# Nanobody variants against the bleomycin resistance protein

The target is the bleomycin resistance protein from Pseudomonadota: MSESIQFVAATPVLASLDIERSVNFFVSRLGFTKLYAAQGEYGIVSNGAVNIHFWACPDAGIPKATSCRVQVCGIEPLYRRCQTLGIVHPNAPLERKPWGNHEFGILDPDGNLVTFHECVDA

The starting binder is a nanobody, numbered sequentially along its chain: QLQLQESGPGLVKPSETLSLTCTVSGGGLLLPGVFDGWIRQPPGKGLEWIGHINHRGYTRYNPSLENRVTISVDTSKNQFSLKLSSVTAADTAVYYCARKELIENGGNVRPKYYRGQGTLVTVSS

Computed backbone of the complex, before any changes:
């Protein structure tokens, strides 16, 4: 019998200039749960099946060049929350892409781009 | 099974540089959520954190030592090192290499700590 391989998930590890600030942003603005933030070295947040990690980075250029994509259900109410909070990236408003992705982007406090996307139902 | 083993001279003259190496077996270096570094225990005193290095190669040091400490990694030998310059008798201690690893288990995260056997370094003329 052949062995099988199944890729299950990916967890972004984002650069952070201030671990507590990064964790608190996701908790207070996006409704994530803090799993870890001790000693300012590393942070972990969770919401449902989505985990995001943060590592303490001294170089402000790294977060500005880093991004990830997060699939969500209920992207329109999430977008309205992010608009009200003023965190939507000005060049990434909610937009349906021609090939199926309904998506928008935010910047976290250090400049990481997080794109939320929701596939259109078949 | 992860093992950490210190090596280096046990006797260092005042004003010289203390240099120790930690060899890691049963695991790798520069891993996310893993912090490798050094602690020491002077005779009759408690443990003192020296510093550590993260998976991207960035270091943090104890502020009381930071002007004299360098921690570095050699991935080709699976080793990380301590250099402590301008030593005095106050730097006599048992030096341990140490790892802090964040363990994610079922939505919970807790640190796990590993430590070598320790090596006595004496600063003496």
């Amino acid at each position: 019998m052949s062995e099988s391989i199944q890729f299950v998930a990916a967890t972004p590890v984002l650069a952070s200039l201030d671990i507590e600030r990064s964790v608190n942003f996701f908790v207070s603005r996006l409704g994530f749960t803090k799993l870890y933030a001790a000693q300012g070295e590393y942070g972990i947040v969770s919401n449902g099946a989505v985990n995001i990690h943060f590592w303490a980075c001294p170089d402000a250029g790294i977060p500005k060049a880093t991004s990830c994509r997060v699939q969500v259900c209920g992207i329109e109410p999430l977008y309205r929350r992010c608009q009200t909070l003023g965190i939507v990236h000005p060049n990434a408003p909610l937009e349906r892409k021609p090939w199926g992705n309904h998506e928008f982007g935010i910047l976290d406090p250090d400049g990481n781009l997080v794109t939320f996307h929701e596939c259109v139902d078949a | 099974q992860l093992q950490l083993q210190e090596s280096g001279p046990g006797l260092v003259k005042p004003s010289e540089t203390l240099s120790l190496t930690c060899t890691v077996s049963g695991g790798g270096l520069l891993l996310p959520g893993v912090f490798d570094g050094w602690i020491r225990q002077p005779p009759g005193k408690g443990l003192e954190w020296i510093g550590h290095i993260n998976h991207r190669g960035y270091t943090r040091y104890n502020p009381s030592l930071e002007n004299r400490v360098t921690i570095s990694v050699d991935t080709s030998k699976n080793q990380f090192s301590l250099k402590l310059s301008s030593v005095t008798a106050a730097d006599t201690a048992v030096y341990y290499c140490a790892r802090k690893e964040l363990i994610e288990n079922g939505g919970n995260v807790r640190p796990k700590y590993y430590r070598g056997q320790g090596t006595l370094v004496t600063v003496s003329s």

All structures and binding effects described here are computed, and it would take experiments to confirm them.

The first variant combines P32W in the nanobody's CDR1 loop with H52K and H55W in CDR2. In the starting design, Pro32 grazes the target's Tyr42, while His52 and His55 rest against target residues Glu41 and Trp55, respectively. The variant underperforms in silico, so the start remains the current lead. No reliable bound arrangement emerges. Two bulky tryptophans may be hard to accommodate, but no single mutation can be blamed.

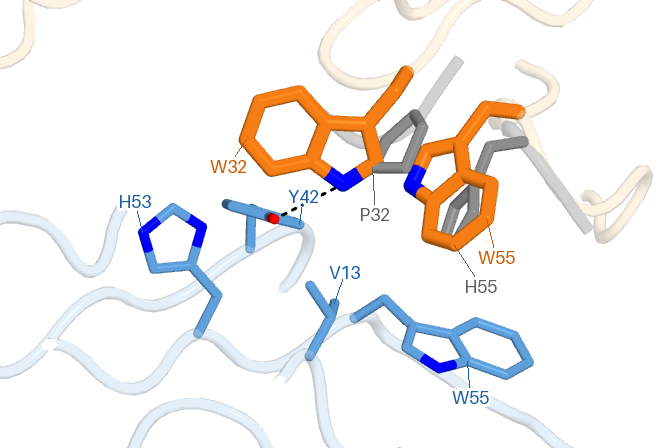
P32W and H55W are shown near target Tyr42 and Trp55, with old side chains in gray, new ones in orange and target residues in blue. In every panel, a dashed line is a polar contact in that particular model; only those that persist from model to model count as bonds in the text.

Next come N54R and Y58Q in CDR2, with L102N in CDR3. Binder Asn54 hydrogen-bonds to the backbone of target Ala56, Tyr58 lies against target Trp55 and Pro58, and Leu102 meets target Tyr36 and Tyr42. This combination is a poorer predicted binder and is dropped. Its position on the target is uncertain, though trading two packing side chains for polar amides plausibly costs nonpolar contact.

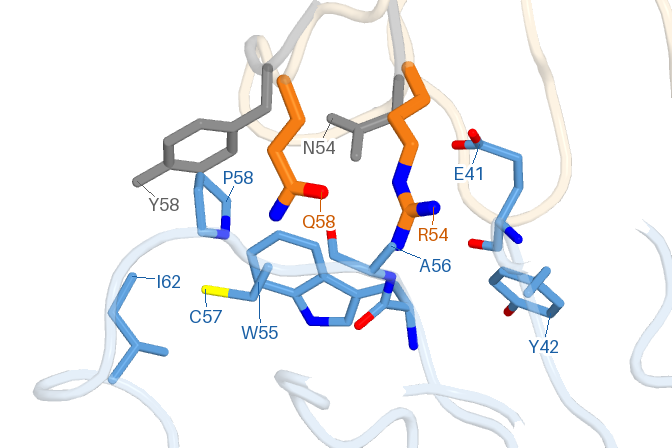
Y58Q and N54R are overlaid on the earlier design's pose, near target Trp55, Ala56 and Pro58.

Another variant joins H55F and R60K in CDR2 with E104D in CDR3. Binder His55 contacts target Trp55, Arg60 leans on target Glu41 and hydrogen-bonds to the neighboring Gly40 backbone, and Glu104 skims target Ile44, Asn51 and His53. Predicted binding is about the same, and the current lead stays. Phe55 reaches target Val13 as well as Trp55, while Lys60 and Asp104 make only glancing contacts. Gains and losses may cancel.

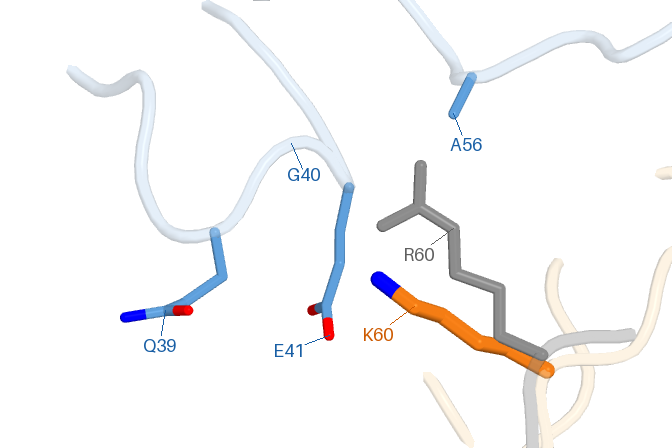
R60K is shown with target Gln39, Gly40 and Glu41.

P111V replaces a CDR3 proline that only brushes the target's Tyr36. It outperforms the start in silico and becomes the current lead. Val111 settles against that tyrosine, suggesting that a branched hydrocarbon side chain covers the aromatic ring better than proline can.

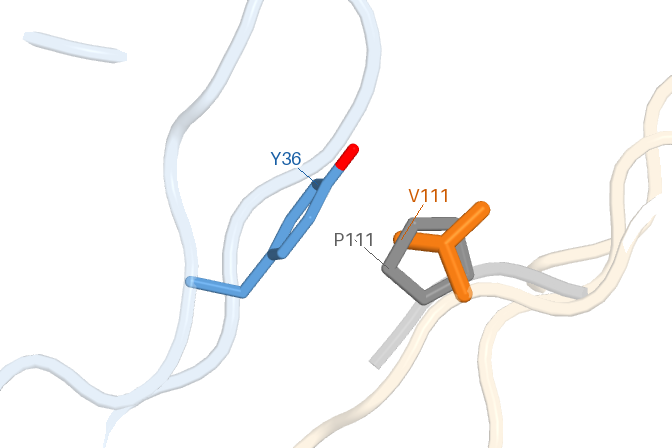
P111V is shown beside target Tyr36.

L102Y puts an aromatic ring in place of the CDR3 leucine that touches target Tyr36 and Tyr42. The variant is expected to be a much weaker binder and is set aside. There is no dependable model of its contacts, but tyrosine may simply be too large for the space beside those two rings.

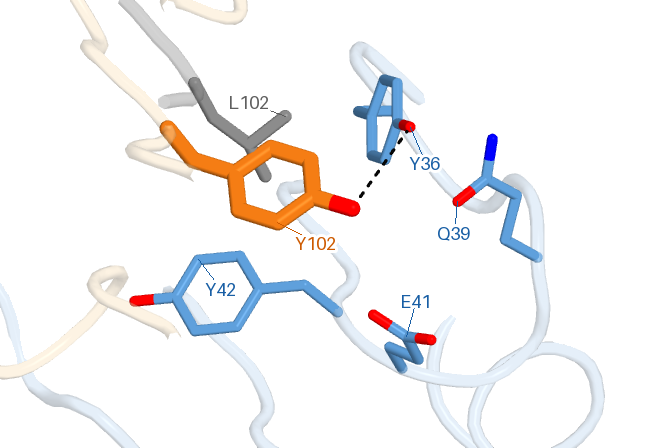
L102Y is shown with target Tyr36 and Tyr42.

R60S shortens a CDR2 arginine that, in the current lead, forms a salt bridge with target Glu41 and hydrogen-bonds to the target backbone at Gln39 and Gly40. The two designs perform about equally in silico, so arginine stays. Ser60 makes no lasting contact, which leaves the tie unexplained. Perhaps the arginine's polar bonds only just repay the cost of shedding water.

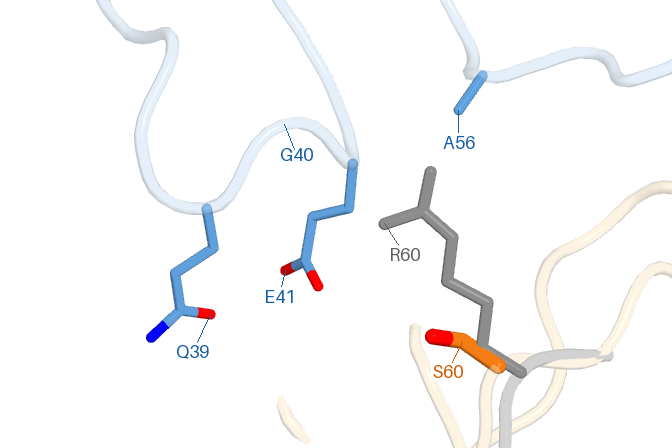
R60S is shown near target Gln39, Gly40 and Glu41.

In CDR1, G33D adds an acidic side chain where glycine lightly touches the target's Tyr42. This is expected to hurt badly, and glycine is retained. The variant cannot be placed on the target with confidence. The loop may need either glycine's small size or its unusual backbone freedom.

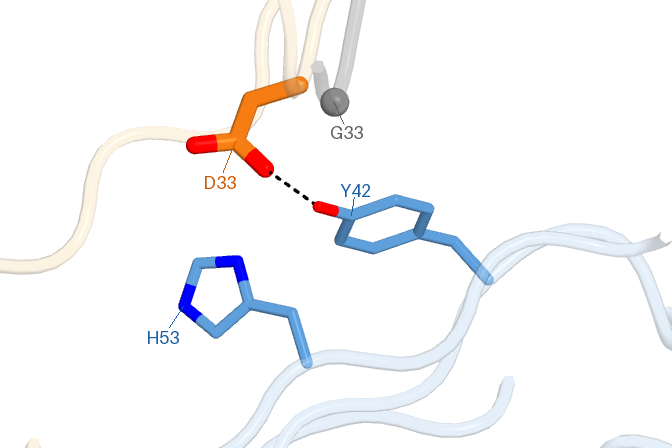
G33D is shown with target Tyr42 and His53.

V111A trims the CDR3 valine that rests on target Tyr36. The result is a poorer predicted binder, so valine carries forward. Ala111 has no consistent contact with the target. Together with the proline comparison, this suggests that the position contributes when its side chain sits firmly against the tyrosine.

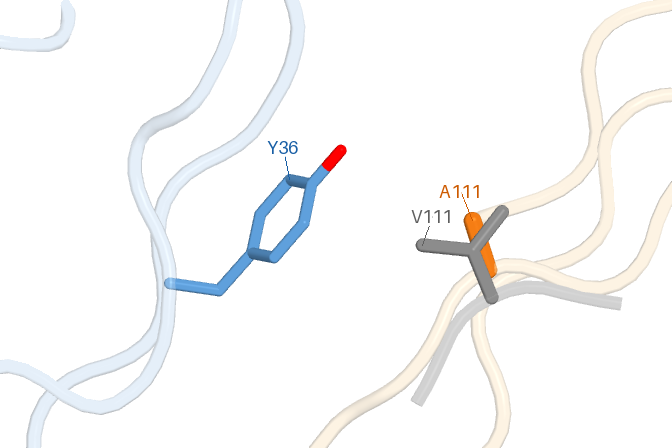
V111A is shown beside target Tyr36.

L102V shortens the CDR3 leucine lying against target Tyr36 and Tyr42 by one carbon. The mutation is expected to help, and this variant becomes the current lead. Val102 keeps both tyrosine contacts. Elsewhere, binder Glu104 comes to rest on target Asn51, while binder Lys100 loses its hydrogen bond to target Gln39. A compact nonpolar residue probably lets the loop seat more comfortably, consistent with tyrosine's poor showing here.

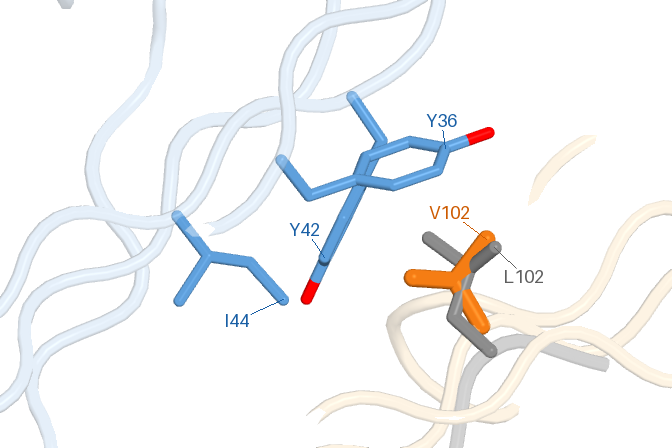
L102V is shown with target Tyr36, Tyr42 and Ile44.

H52Y changes a CDR2 histidine that now both touches and hydrogen-bonds to target Glu41. Little difference in binding is expected, and histidine is kept. Tyr52 still lies against that glutamate but bonds to the target's Gly40 backbone instead. Binder Arg60 gains contact with the same glycine, and binder Lys100 forms a salt bridge with target Glu41. One polar network seems to substitute for another.

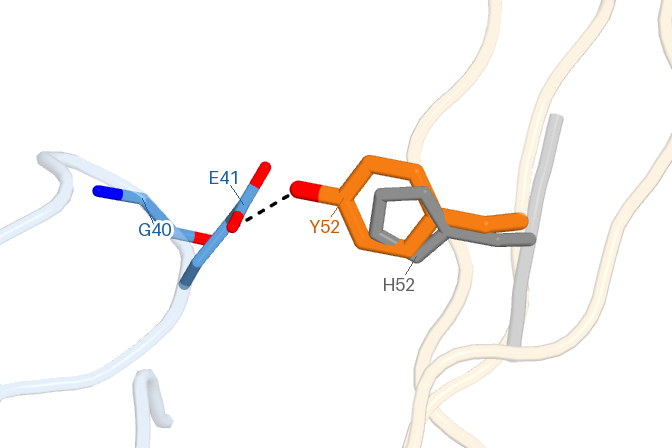
H52Y is shown with target Gly40 and Glu41.

The next variant carries F35I in CDR1 with R56G and R60K in CDR2. Binder Phe35 contacts target Glu41 and Tyr42, Arg56 lies along target Trp55, and Arg60 bonds to target Gln39, Gly40 and Glu41. It is a better predicted binder, and all three mutations enter the current lead.

Ile35 keeps only the Glu41 contact, Gly56 scarcely reaches the tryptophan, and Lys60 retains the salt bridge and the Gly40 backbone bond. Unchanged binder residues also respond: Asn54 hydrogen-bonds to target Glu41, Tyr58 adds contact with target Cys57, and Lys100 regains its bond to target Gln39. Smaller side chains may let their neighbors fit more closely, although the credit cannot be divided among the mutations.

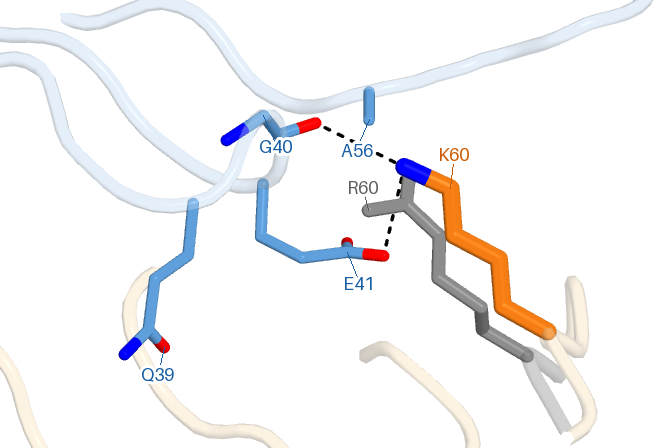
R60K is shown with target Gln39, Gly40, Glu41 and Ala56.

G33H places a ring on the CDR1 glycine at the edge of target Tyr42. It underperforms by a wide margin in silico and is discarded. His33 does press against the tyrosine, but binder Asn54, Lys60 and Lys100 lose hydrogen bonds to target Glu41, Gly40 and Gln39, respectively. As may be true of aspartate, a side chain here appears to disturb the wider fit.

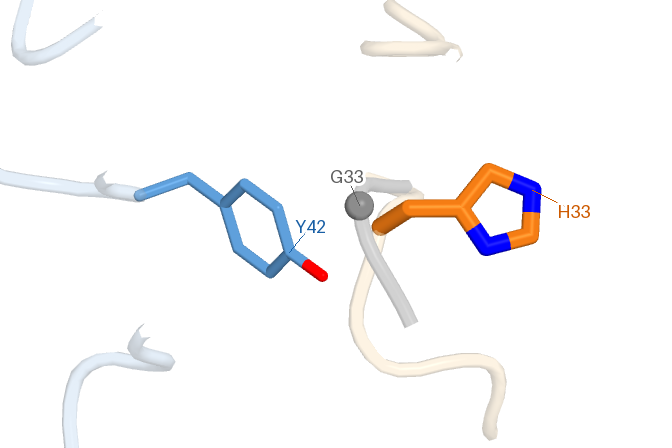
G33H is shown beside target Tyr42.

H52Q, H55G and Y58R alter CDR2 together. Binder His52 bonds to target Glu41, His55 rests on target Trp55, and Tyr58 spans target Trp55, Cys57 and Pro58. This variant is a far poorer predicted binder, leaving the current lead in place. Gln52 hardly meets the glutamate, Gly55 has no stable contact, and Arg58 lies on target Ala56 and Pro58. Binder Lys60 also moves its backbone bond from target Gly40 to Gln39 and stops packing against Glu41. Losing both rings around the target's tryptophan is a plausible cause, though it is not tested separately.

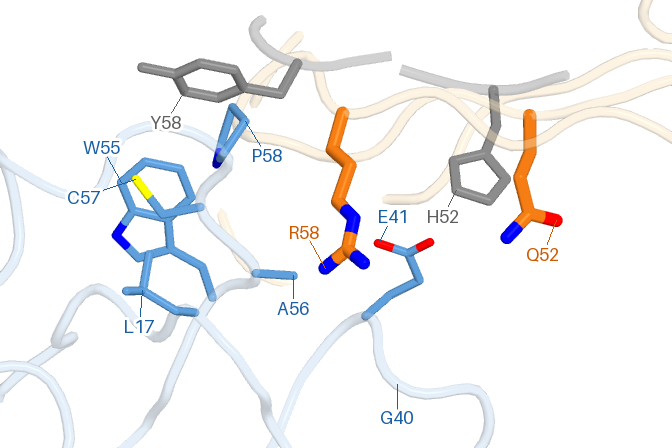
Y58R and H52Q are shown with target Glu41, Trp55, Ala56 and Pro58.

I35L swaps the CDR1 isoleucine touching target Glu41 for its isomer. Predicted binding is essentially unchanged, and isoleucine stays. Leu35 makes the same contact, although binder Asn54 loses its hydrogen bond to that glutamate. The position apparently accepts either branching pattern.

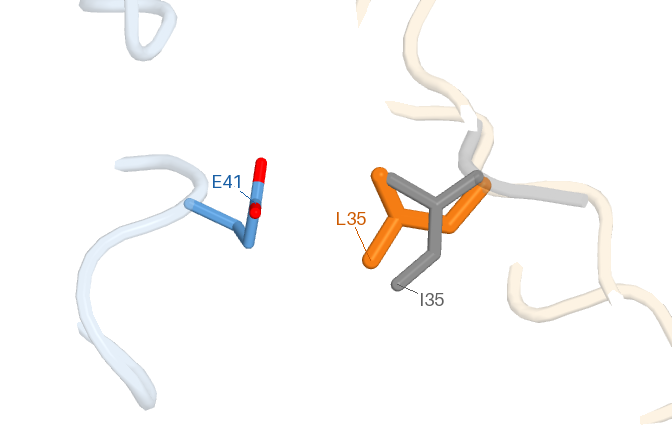
I35L is shown beside target Glu41.

G56N gives a side chain to the CDR2 glycine that just reaches target Trp55. The variant is expected to be a weaker binder, so glycine remains. Asn56 sits against the tryptophan, but binder Asn54 loses its bond to target Glu41 and binder Tyr58 loses contact with target Cys57. Both interactions were also absent with arginine here, suggesting that glycine helps the loop take a favorable shape.

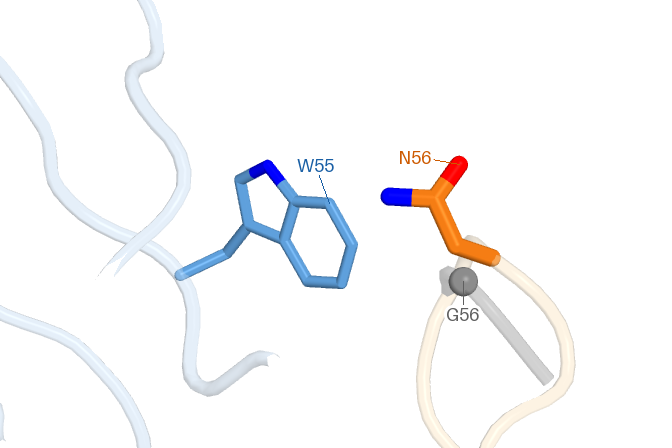
G56N is shown beside target Trp55.

E104P replaces a CDR3 glutamate that now lies across target Ile44, Asn51 and His53 and hydrogen-bonds to the latter two. The mutation is expected to hurt and is not kept. Pro104 touches only the histidine. The likely reason is that its short ring has neither glutamate's reach nor its side-chain hydrogen-bond acceptors.

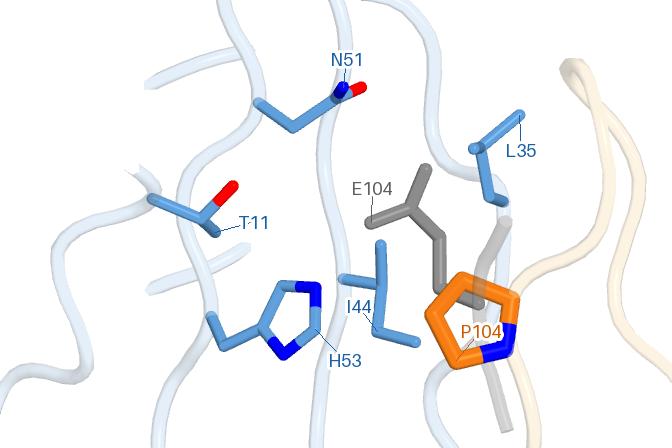
E104P is shown with target Ile44, Asn51 and His53.

The best design overall carries F35I, R56G, R60K, L102V and P111V. It is a far better predicted binder than the start, and its interface is modelled with confidence.

Its sequence is: QLQLQESGPGLVKPSETLSLTCTVSGGGLLLPGVIDGWIRQPPGKGLEWIGHINHGGYTKYNPSLENRVTISVDTSKNQFSLKLSSVTAADTAVYYCARKEVIENGGNVRVKYYRGQGTLVTVSS

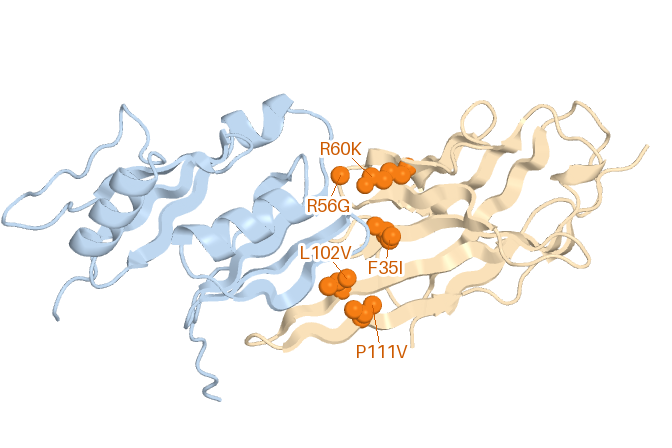
The final complex is shown with the target in pale blue, the binder in pale orange and the side chains that differ from the start as orange spheres.

Against this target, the predictions favor medium-sized nonpolar side chains around its Tyr36. Binder Val102, Val109 and Val111 all meet that ring, while Lys100 hydrogen-bonds to it and to target Gln39. Valine is preferred to leucine and especially tyrosine at binder position 102, and to proline or alanine at 111. At 104, a long polar side chain such as glutamate can bond to target Asn51 and His53.

Around the target's Trp55, the favored design keeps rings at binder positions 55 and 58, though that evidence comes from combined mutations. The target's Glu41 is met by polar partners in binder His52, Asn54 and Lys60, with Ile35 alongside. This region looks more forgiving, since tyrosine at 52, serine at 60 and leucine at 35 each leave predicted binding about the same.

Finally, the predictions favor glycine at binder positions 33 and 56. The changes to avoid are adding side chains there, crowding position 102, putting proline at 104 and stripping the rings from CDR2. An extra local contact can be a poor trade when it unsettles the rest of the interface.